The target was a KTSC domain-containing protein from Granulicatella.

Target sequence: MYAMNRQLKSLKLFIEIIEKGHSIEFEFNGNLYRFSHINDEYVLINYTTKNELHFKTIEEVMEAESNGLNFQKIWKKLKILSIR

Starting minibinder sequence: RPRLSPEDDRLLRRWLEYRLFEDENSPPPSRVFTPEEIARLREVFIREYPDSSDFEEDLRARQ

Predicted complex (target, then binder):
Amino acid sequence: MYAMNRQLKSLKLFIEIIEKGHSIEFEFNGNLYRFSHINDEYVLINYTTKNELHFKTIEEVMEAESNGLNFQKIWKKLKILSIR
Amino acid sequence: RPRLSPEDDRLLRRWLEYRLFEDENSPPPSRVFTPEEIARLREVFIREYPDSSDFEEDLRARQ
């Protein structure tokens, strides 16, 4: 009955939180990620594969695809683990 | 910029999580946060995001 579905309802809000300087850790398709925006770049770290991607613009982030992760297509499937 | 106190940091994170996971079955903020917590969140938002009215708009929309 109670709120077991922790699904993101807004990609816009997810991005706004990142742009305010927070980082978000999430799980997708068995991989653990951290997404942040620091020093004028977006950084996506995949802790599981030890891959780190850097982007200059949010458009680049939205177009990117890594291990099936594409924010525009699958953002509702992200399992948010923490906000820092 | 100065770090938030641990209490303010935790409170801000609780608000952000509430907003991120909010759905049609979620209770309004007044049932999740005490009036004191809402007042404190308002102060935190003014300090951290001084050019934004998002917090007040979010509260109004979720009475």
């Amino acid at each position: 009955m109670y709120a077991m579905n922790r699904q993101l309802k807004s990609l816009k809000l997810f991005i706004e939180i990142i742009e305010k300087g927070h980082s978000i850790e999430f799980e997708f398709n068995g991989n653990l990620y951290r997404f942040s925006h620091i020093n004028d770049e977006y950084v996506l770290i995949n802790y599981t594969t030890k891959n780190e991607l850097h982007f200059k613009t949010i458009e680049e982030v939205m177009e990117a695809e890594s291990n099936g992760l594409n924010f525009q297509k699958i953002w509702k499937k992200l399992k948010i683990l923490s906000i820092r | 910029r100065p770090r938030l106190s641990p209490e303010d940091d935790r409170l801000l994170r609780r608000w952000l999580e509430y907003r991120l996971f909010e759905d049609e079955n979620s209770p309004p903020p007044s049932r999740v946060f005490t009036p004191e917590e809402i007042a404190r969140l308002r102060e935190v938002f003014i300090r951290e995001y001084p050019d934004s009215s998002d917090f007040e708009e979010d509260l109004r929309a979720r009475q």

All structures and outcomes described here are computed predictions, with no measured affinities behind them.

The first candidate carried L20V, in the binder's first helix, and the change was predicted to be deleterious relative to the starting design, which served as the baseline. Valine is shorter than leucine and branches next to the backbone, so it reaches less far and is less comfortable in a helix. Neither design could be placed reliably on the target, however, so no particular contact could be blamed.

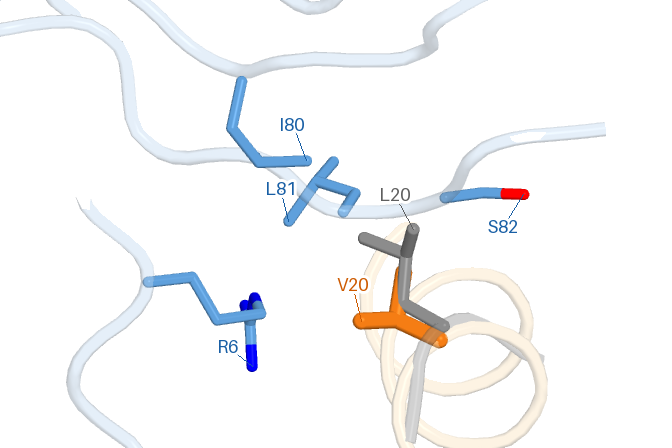
L20V is shown near target R6, I80, L81 and S82, with the old binder overlaid on the new pose, the old side chain gray, the new one orange and target residues blue. Throughout, dashed lines are the polar contacts of just the one model drawn; a bond that most other predictions lack is treated as absent in the text.

L41I, in the second helix, was also predicted to be deleterious. Isoleucine has the same size as leucine but branches closer to the backbone, which may have disturbed the binder's own packing. The binding geometry was uncertain both before and after the change.

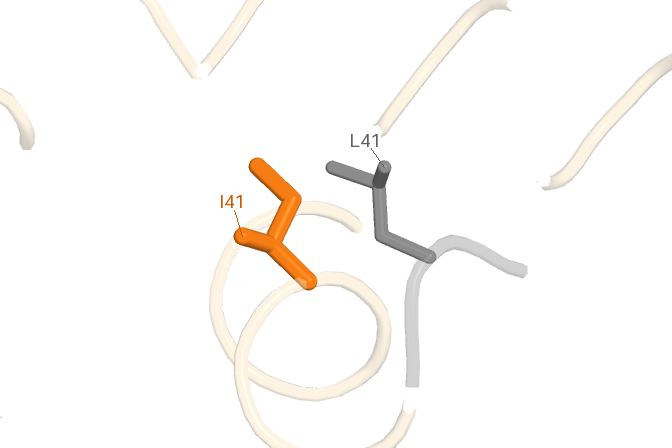
The L41I site is shown, with no target residue close enough to draw.

For F21S, in the first helix, the prediction was deleterious. A large aromatic ring gave way to a small polar group, plausibly removing surface that could be buried on binding. Without a dependable model of either complex, that remained an inference from chemistry.

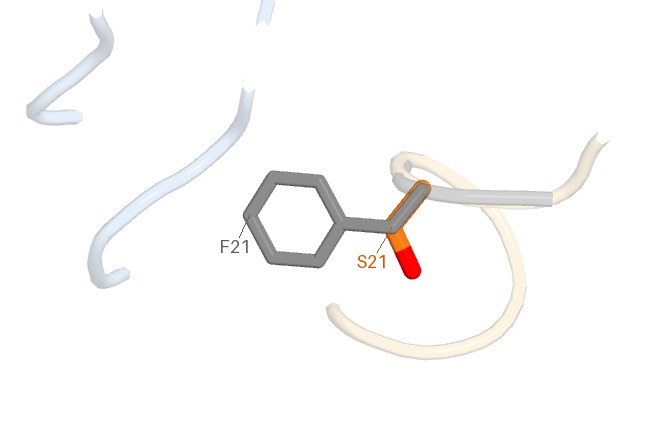
F21S is shown with the old binder overlaid on the new pose and no target residue within drawing distance.

The next candidate, R13F, altered the first helix and was predicted to be deleterious. It exchanged a flexible, positively charged side chain for a rigid hydrophobic ring. Neither version settled convincingly on the target, so contacts offered no explanation.

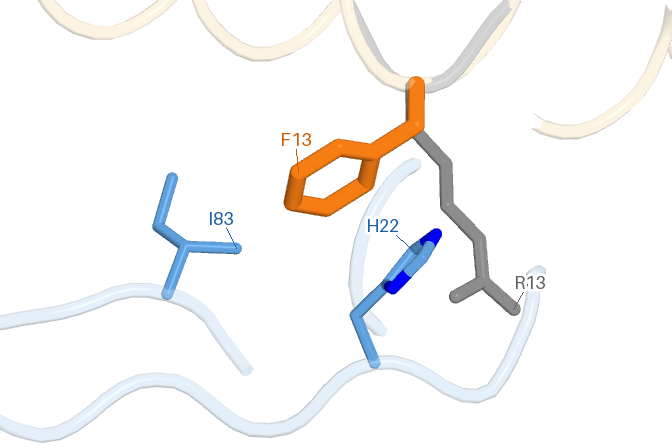
R13F is shown near target H22 and I83, with the old binder overlaid on the new pose.

Returning to binder position 20, L20M gave a deleterious prediction. Methionine preserved the hydrophobic character but replaced leucine's branched shape with a longer, more flexible chain. The placement of the binder was again unresolved, although this result and L20V together suggested that hydrophobicity alone was not enough here.

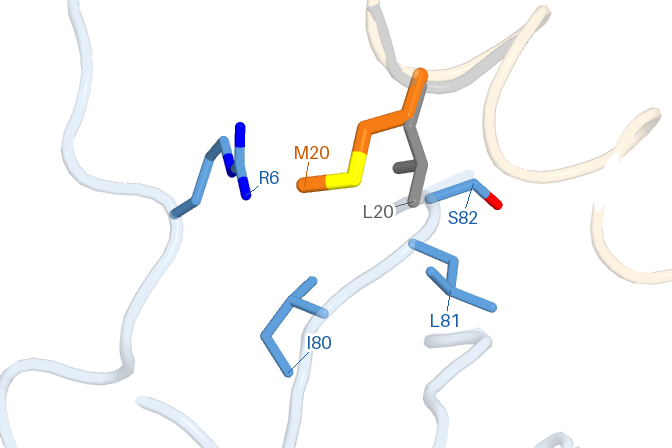
L20M is shown near target R6, I80, L81 and S82, with the old binder overlaid on the new pose.

L16D, in the first helix, was predicted to be deleterious. Aspartate is costly to bury and forms helices less readily than leucine, and either property could have mattered. There were no trustworthy contacts to distinguish the two, and the starting design remained the baseline.

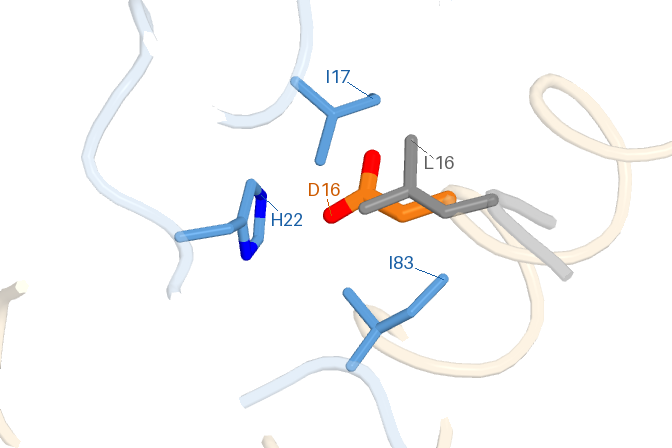
L16D is shown with target I17, H22 and I83.

In the loop at the binder's N-terminus, R1M was predicted to have a deleterious effect. It removed a positive side chain and added a hydrophobic one at the end of the chain. With the orientation on the target still uncertain, the cause was unclear.

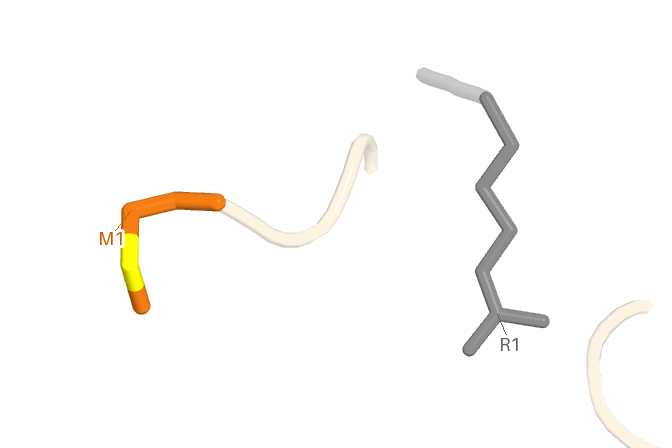
R1M is shown with the old binder overlaid on the new pose and no target residue near enough to include.

E48R, a charge reversal in the second helix, was predicted to be strongly beneficial. Whereas the design with E48 had no well-defined placement, this candidate adopted one in which binder R48 formed a hydrogen bond to the backbone of target K20. Arginine can donate hydrogen bonds to a backbone carbonyl, which a charged glutamate cannot, so the new bond may have helped fix the binder's position. The candidate became the baseline, and its contacts gave a basis for interpreting other changes.

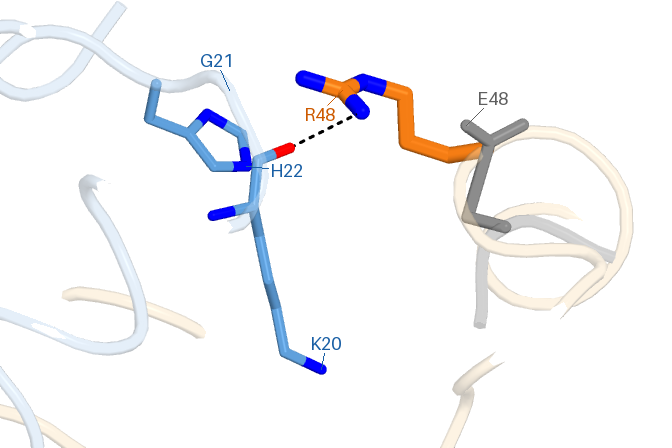
E48R is shown with target K20, G21 and H22.

On this new baseline, Y49Q in the second helix was predicted to be strongly deleterious. Binder Y49 had rested against target K20 and H22 while also forming a hydrogen bond to H22. With glutamine there, the complex could no longer be modelled with confidence. Glutamine can form hydrogen bonds too, which suggested that tyrosine's broad ring, or the way it positions its hydroxyl group, was important.

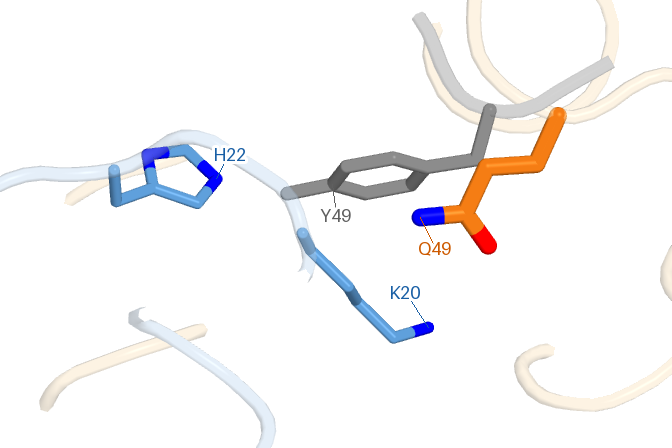
Y49Q is shown near target K20 and H22, with the variant overlaid on the earlier design's pose.

A candidate carrying L20F in the first helix received a strongly deleterious prediction. In the baseline, binder L20 nestled among target L8, L13, F14 and I17, a hydrophobic patch formed by a helix and the loop preceding it. With phenylalanine, the binder lost its reliable placement, perhaps because the rigid ring did not fit. Valine and methionine had also fared worse, albeit in the starting design, so all three results were consistent with a preference for leucine's particular size and shape.

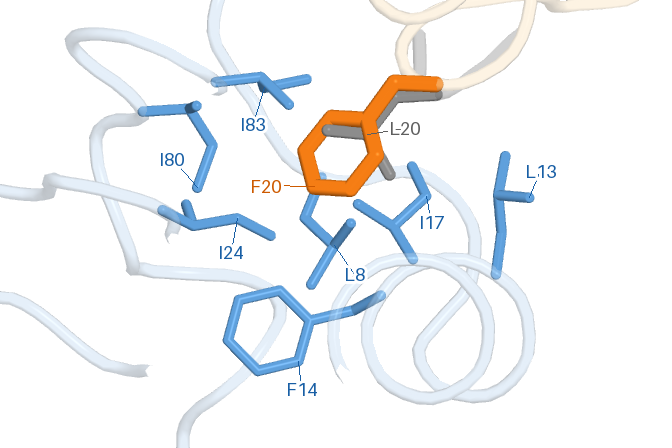
L20F is shown with target L8, L13, F14, I17, I24, I80 and I83.

Y49T, in the second helix, was likewise predicted to be strongly deleterious. The tyrosine that had contacted target K20 and H22 was gone, and no convincing binding arrangement remained. Threonine retains a hydroxyl group but holds it close to the backbone and has no ring. Taken with Y49Q, this implied that a polar group could not stand in for tyrosine's combination of reach and packing surface.

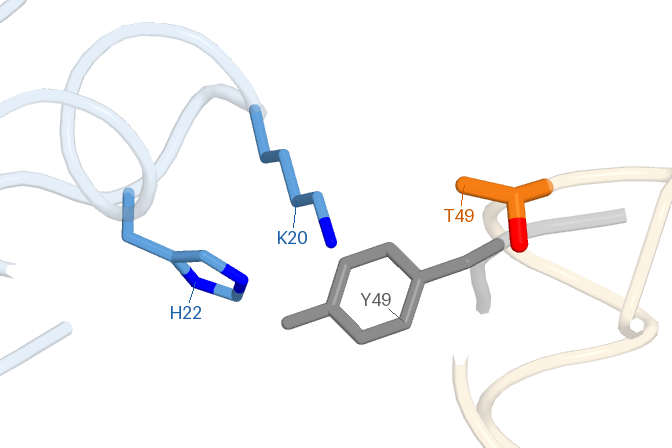
Y49T is shown with target K20 and H22.

The loop change V32L was predicted to be neutral. Binder V32 had made no consistent contact with the target, whereas the longer leucine reached target Y2. An added contact therefore did not guarantee a better design, possibly because this one lay near the end of the target chain and contributed little. The baseline kept valine.

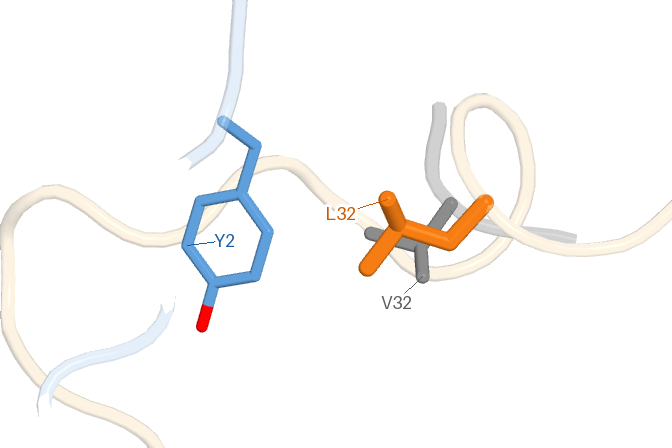
V32L is shown with target Y2.

For V44I, in the second helix, the predicted effect was strongly deleterious. Neither valine nor isoleucine engaged the target consistently, but contacts shifted elsewhere: binder L12 came to lie against target H22, while binder F21 lost its packing against target L8. The extra carbon may have altered how the binder's helices sat together and so changed the face they presented. Even a conservative change outside the contact surface could carry a large predicted cost.

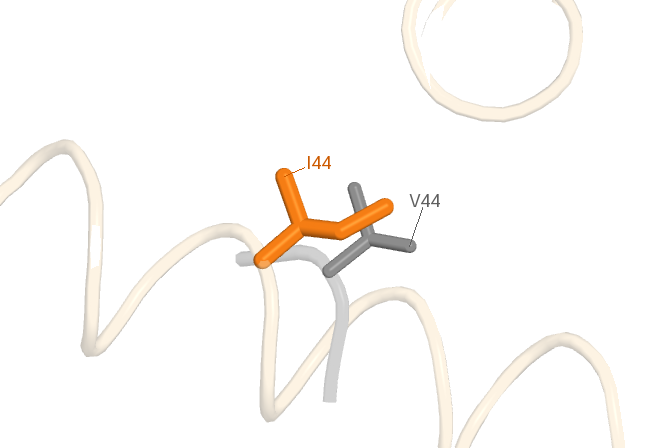
The V44I site is shown, with no target residue within drawing distance.

R19V, in the first helix, was predicted to be strongly deleterious. Both side chains touched target L13, a reminder that arginine's long hydrocarbon stem can pack against a hydrophobic residue. The candidate even gained contacts, between binder L12 and target H22 and between binder D54 and target K20, so the contacts did not readily explain the result. Valine's poorer fit to a helix or the loss of the positive charge might have contributed.

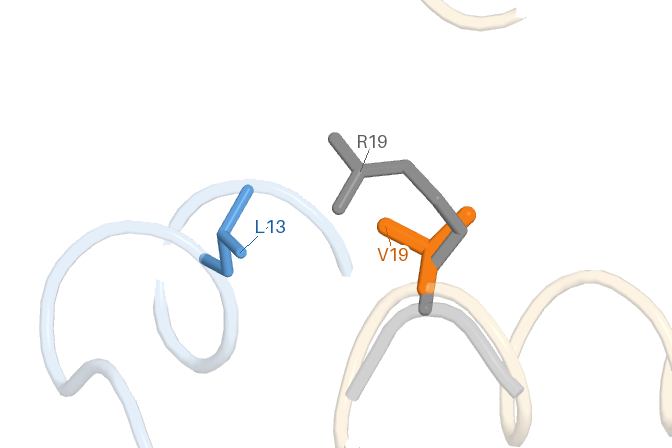
R19V is shown with target L13.

Another change in the first helix, R13I, was predicted to be beneficial. Binder R13 had placed its positive charge close to that of target R84. Isoleucine removed this pairing and packed against the neighboring target I83, on a strand. Those gains apparently outweighed the loss of a hydrogen bond from binder R1 to the backbone of target G21. R13F had also removed the charge yet fared worse, so side-chain shape may have mattered as well, although that change was made without R48 and the comparison was imperfect. R13I joined E48R in the baseline.

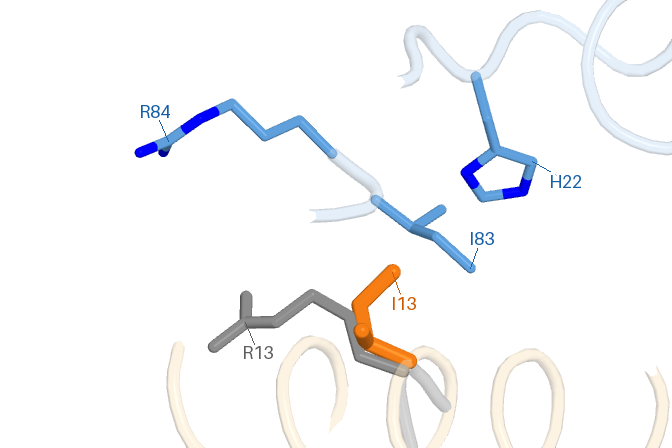
R13I is shown with target H22, I83 and R84.

N25D, in the loop after the first helix, came out neutral in the prediction. Binder N25 had leaned against target Y2, while the similarly sized but negatively charged aspartate made no persistent target contact. This mirrored V32L: gaining a contact with target Y2 had not helped, and losing one did no evident harm. The change was not carried forward.

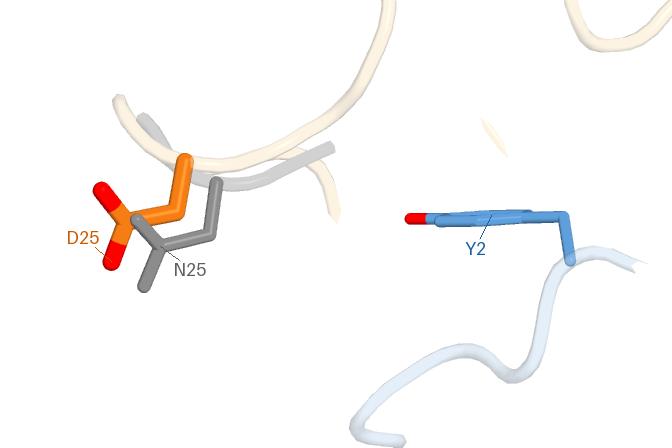
N25D is shown with target Y2.

P50G, in the loop following the second helix, was predicted to be beneficial. Neither residue maintained contact with the target, so direct interactions did not account for the gain. Proline restricts the backbone, whereas glycine permits many conformations, and that freedom may have let nearby binder R48, Y49 and D54 settle more favorably around target K20 and H22. The change was kept.

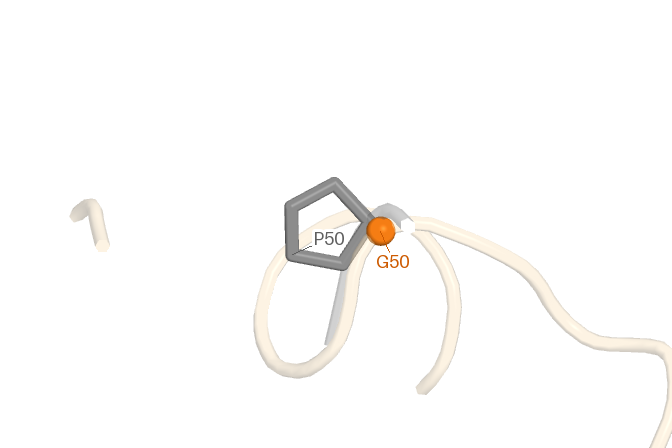
The P50G site is shown, with no target residue close enough to draw.

The best design in the series was E48R+R13I+P50G, which ranked far above the starting design and had a confidently predicted interface.

Final sequence: RPRLSPEDDRLLIRWLEYRLFEDENSPPPSRVFTPEEIARLREVFIRRYGDSSDFEEDLRARQ

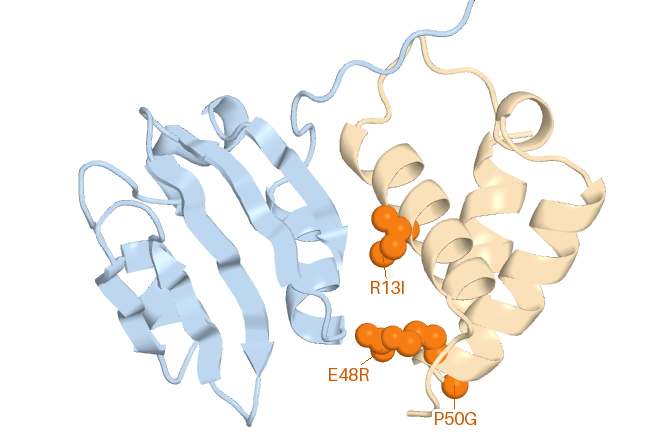
The whole final complex is shown with the target pale blue, the binder pale orange and the side chains changed by R13I, E48R and P50G as orange spheres.

Against this target, the predictions favored a helix presenting well-fitted hydrophobic side chains. Binder L20 met target L8, L13, F14 and I17, binder L16 met target I17, H22 and I83, and the ring of binder F21 lay against target M4, R6, Q7, L8 and I80. At binder position 13, beside target I83 and R84, isoleucine was preferred to arginine. Along the same helix, binder R19 packed against target L13, and binder E17 formed a salt bridge with target R6.

They also favored a second, more polar attachment around target K20 and H22. Here binder R48 bonded to the backbone of target K20, binder Y49 packed against that lysine while bonding to target H22, and binder D54 paired with the lysine's charge. Glycine was preferred to proline at binder position 50. Binder E17 and D54 were never varied, so the value of their salt bridges remained untested.

The changes to avoid, according to these predictions, were reshaping binder L20, putting small polar or charged residues in place of L16 or F21, trading the Y49 ring for a smaller polar side chain, and introducing valine at position 19 or isoleucine at positions 41 and 44. Loop contacts with target Y2 made little difference where they were varied. The favored design preserved the hydrophobic face, kept a positive side chain away from target R84 and added a hydrogen bond to the target backbone at K20.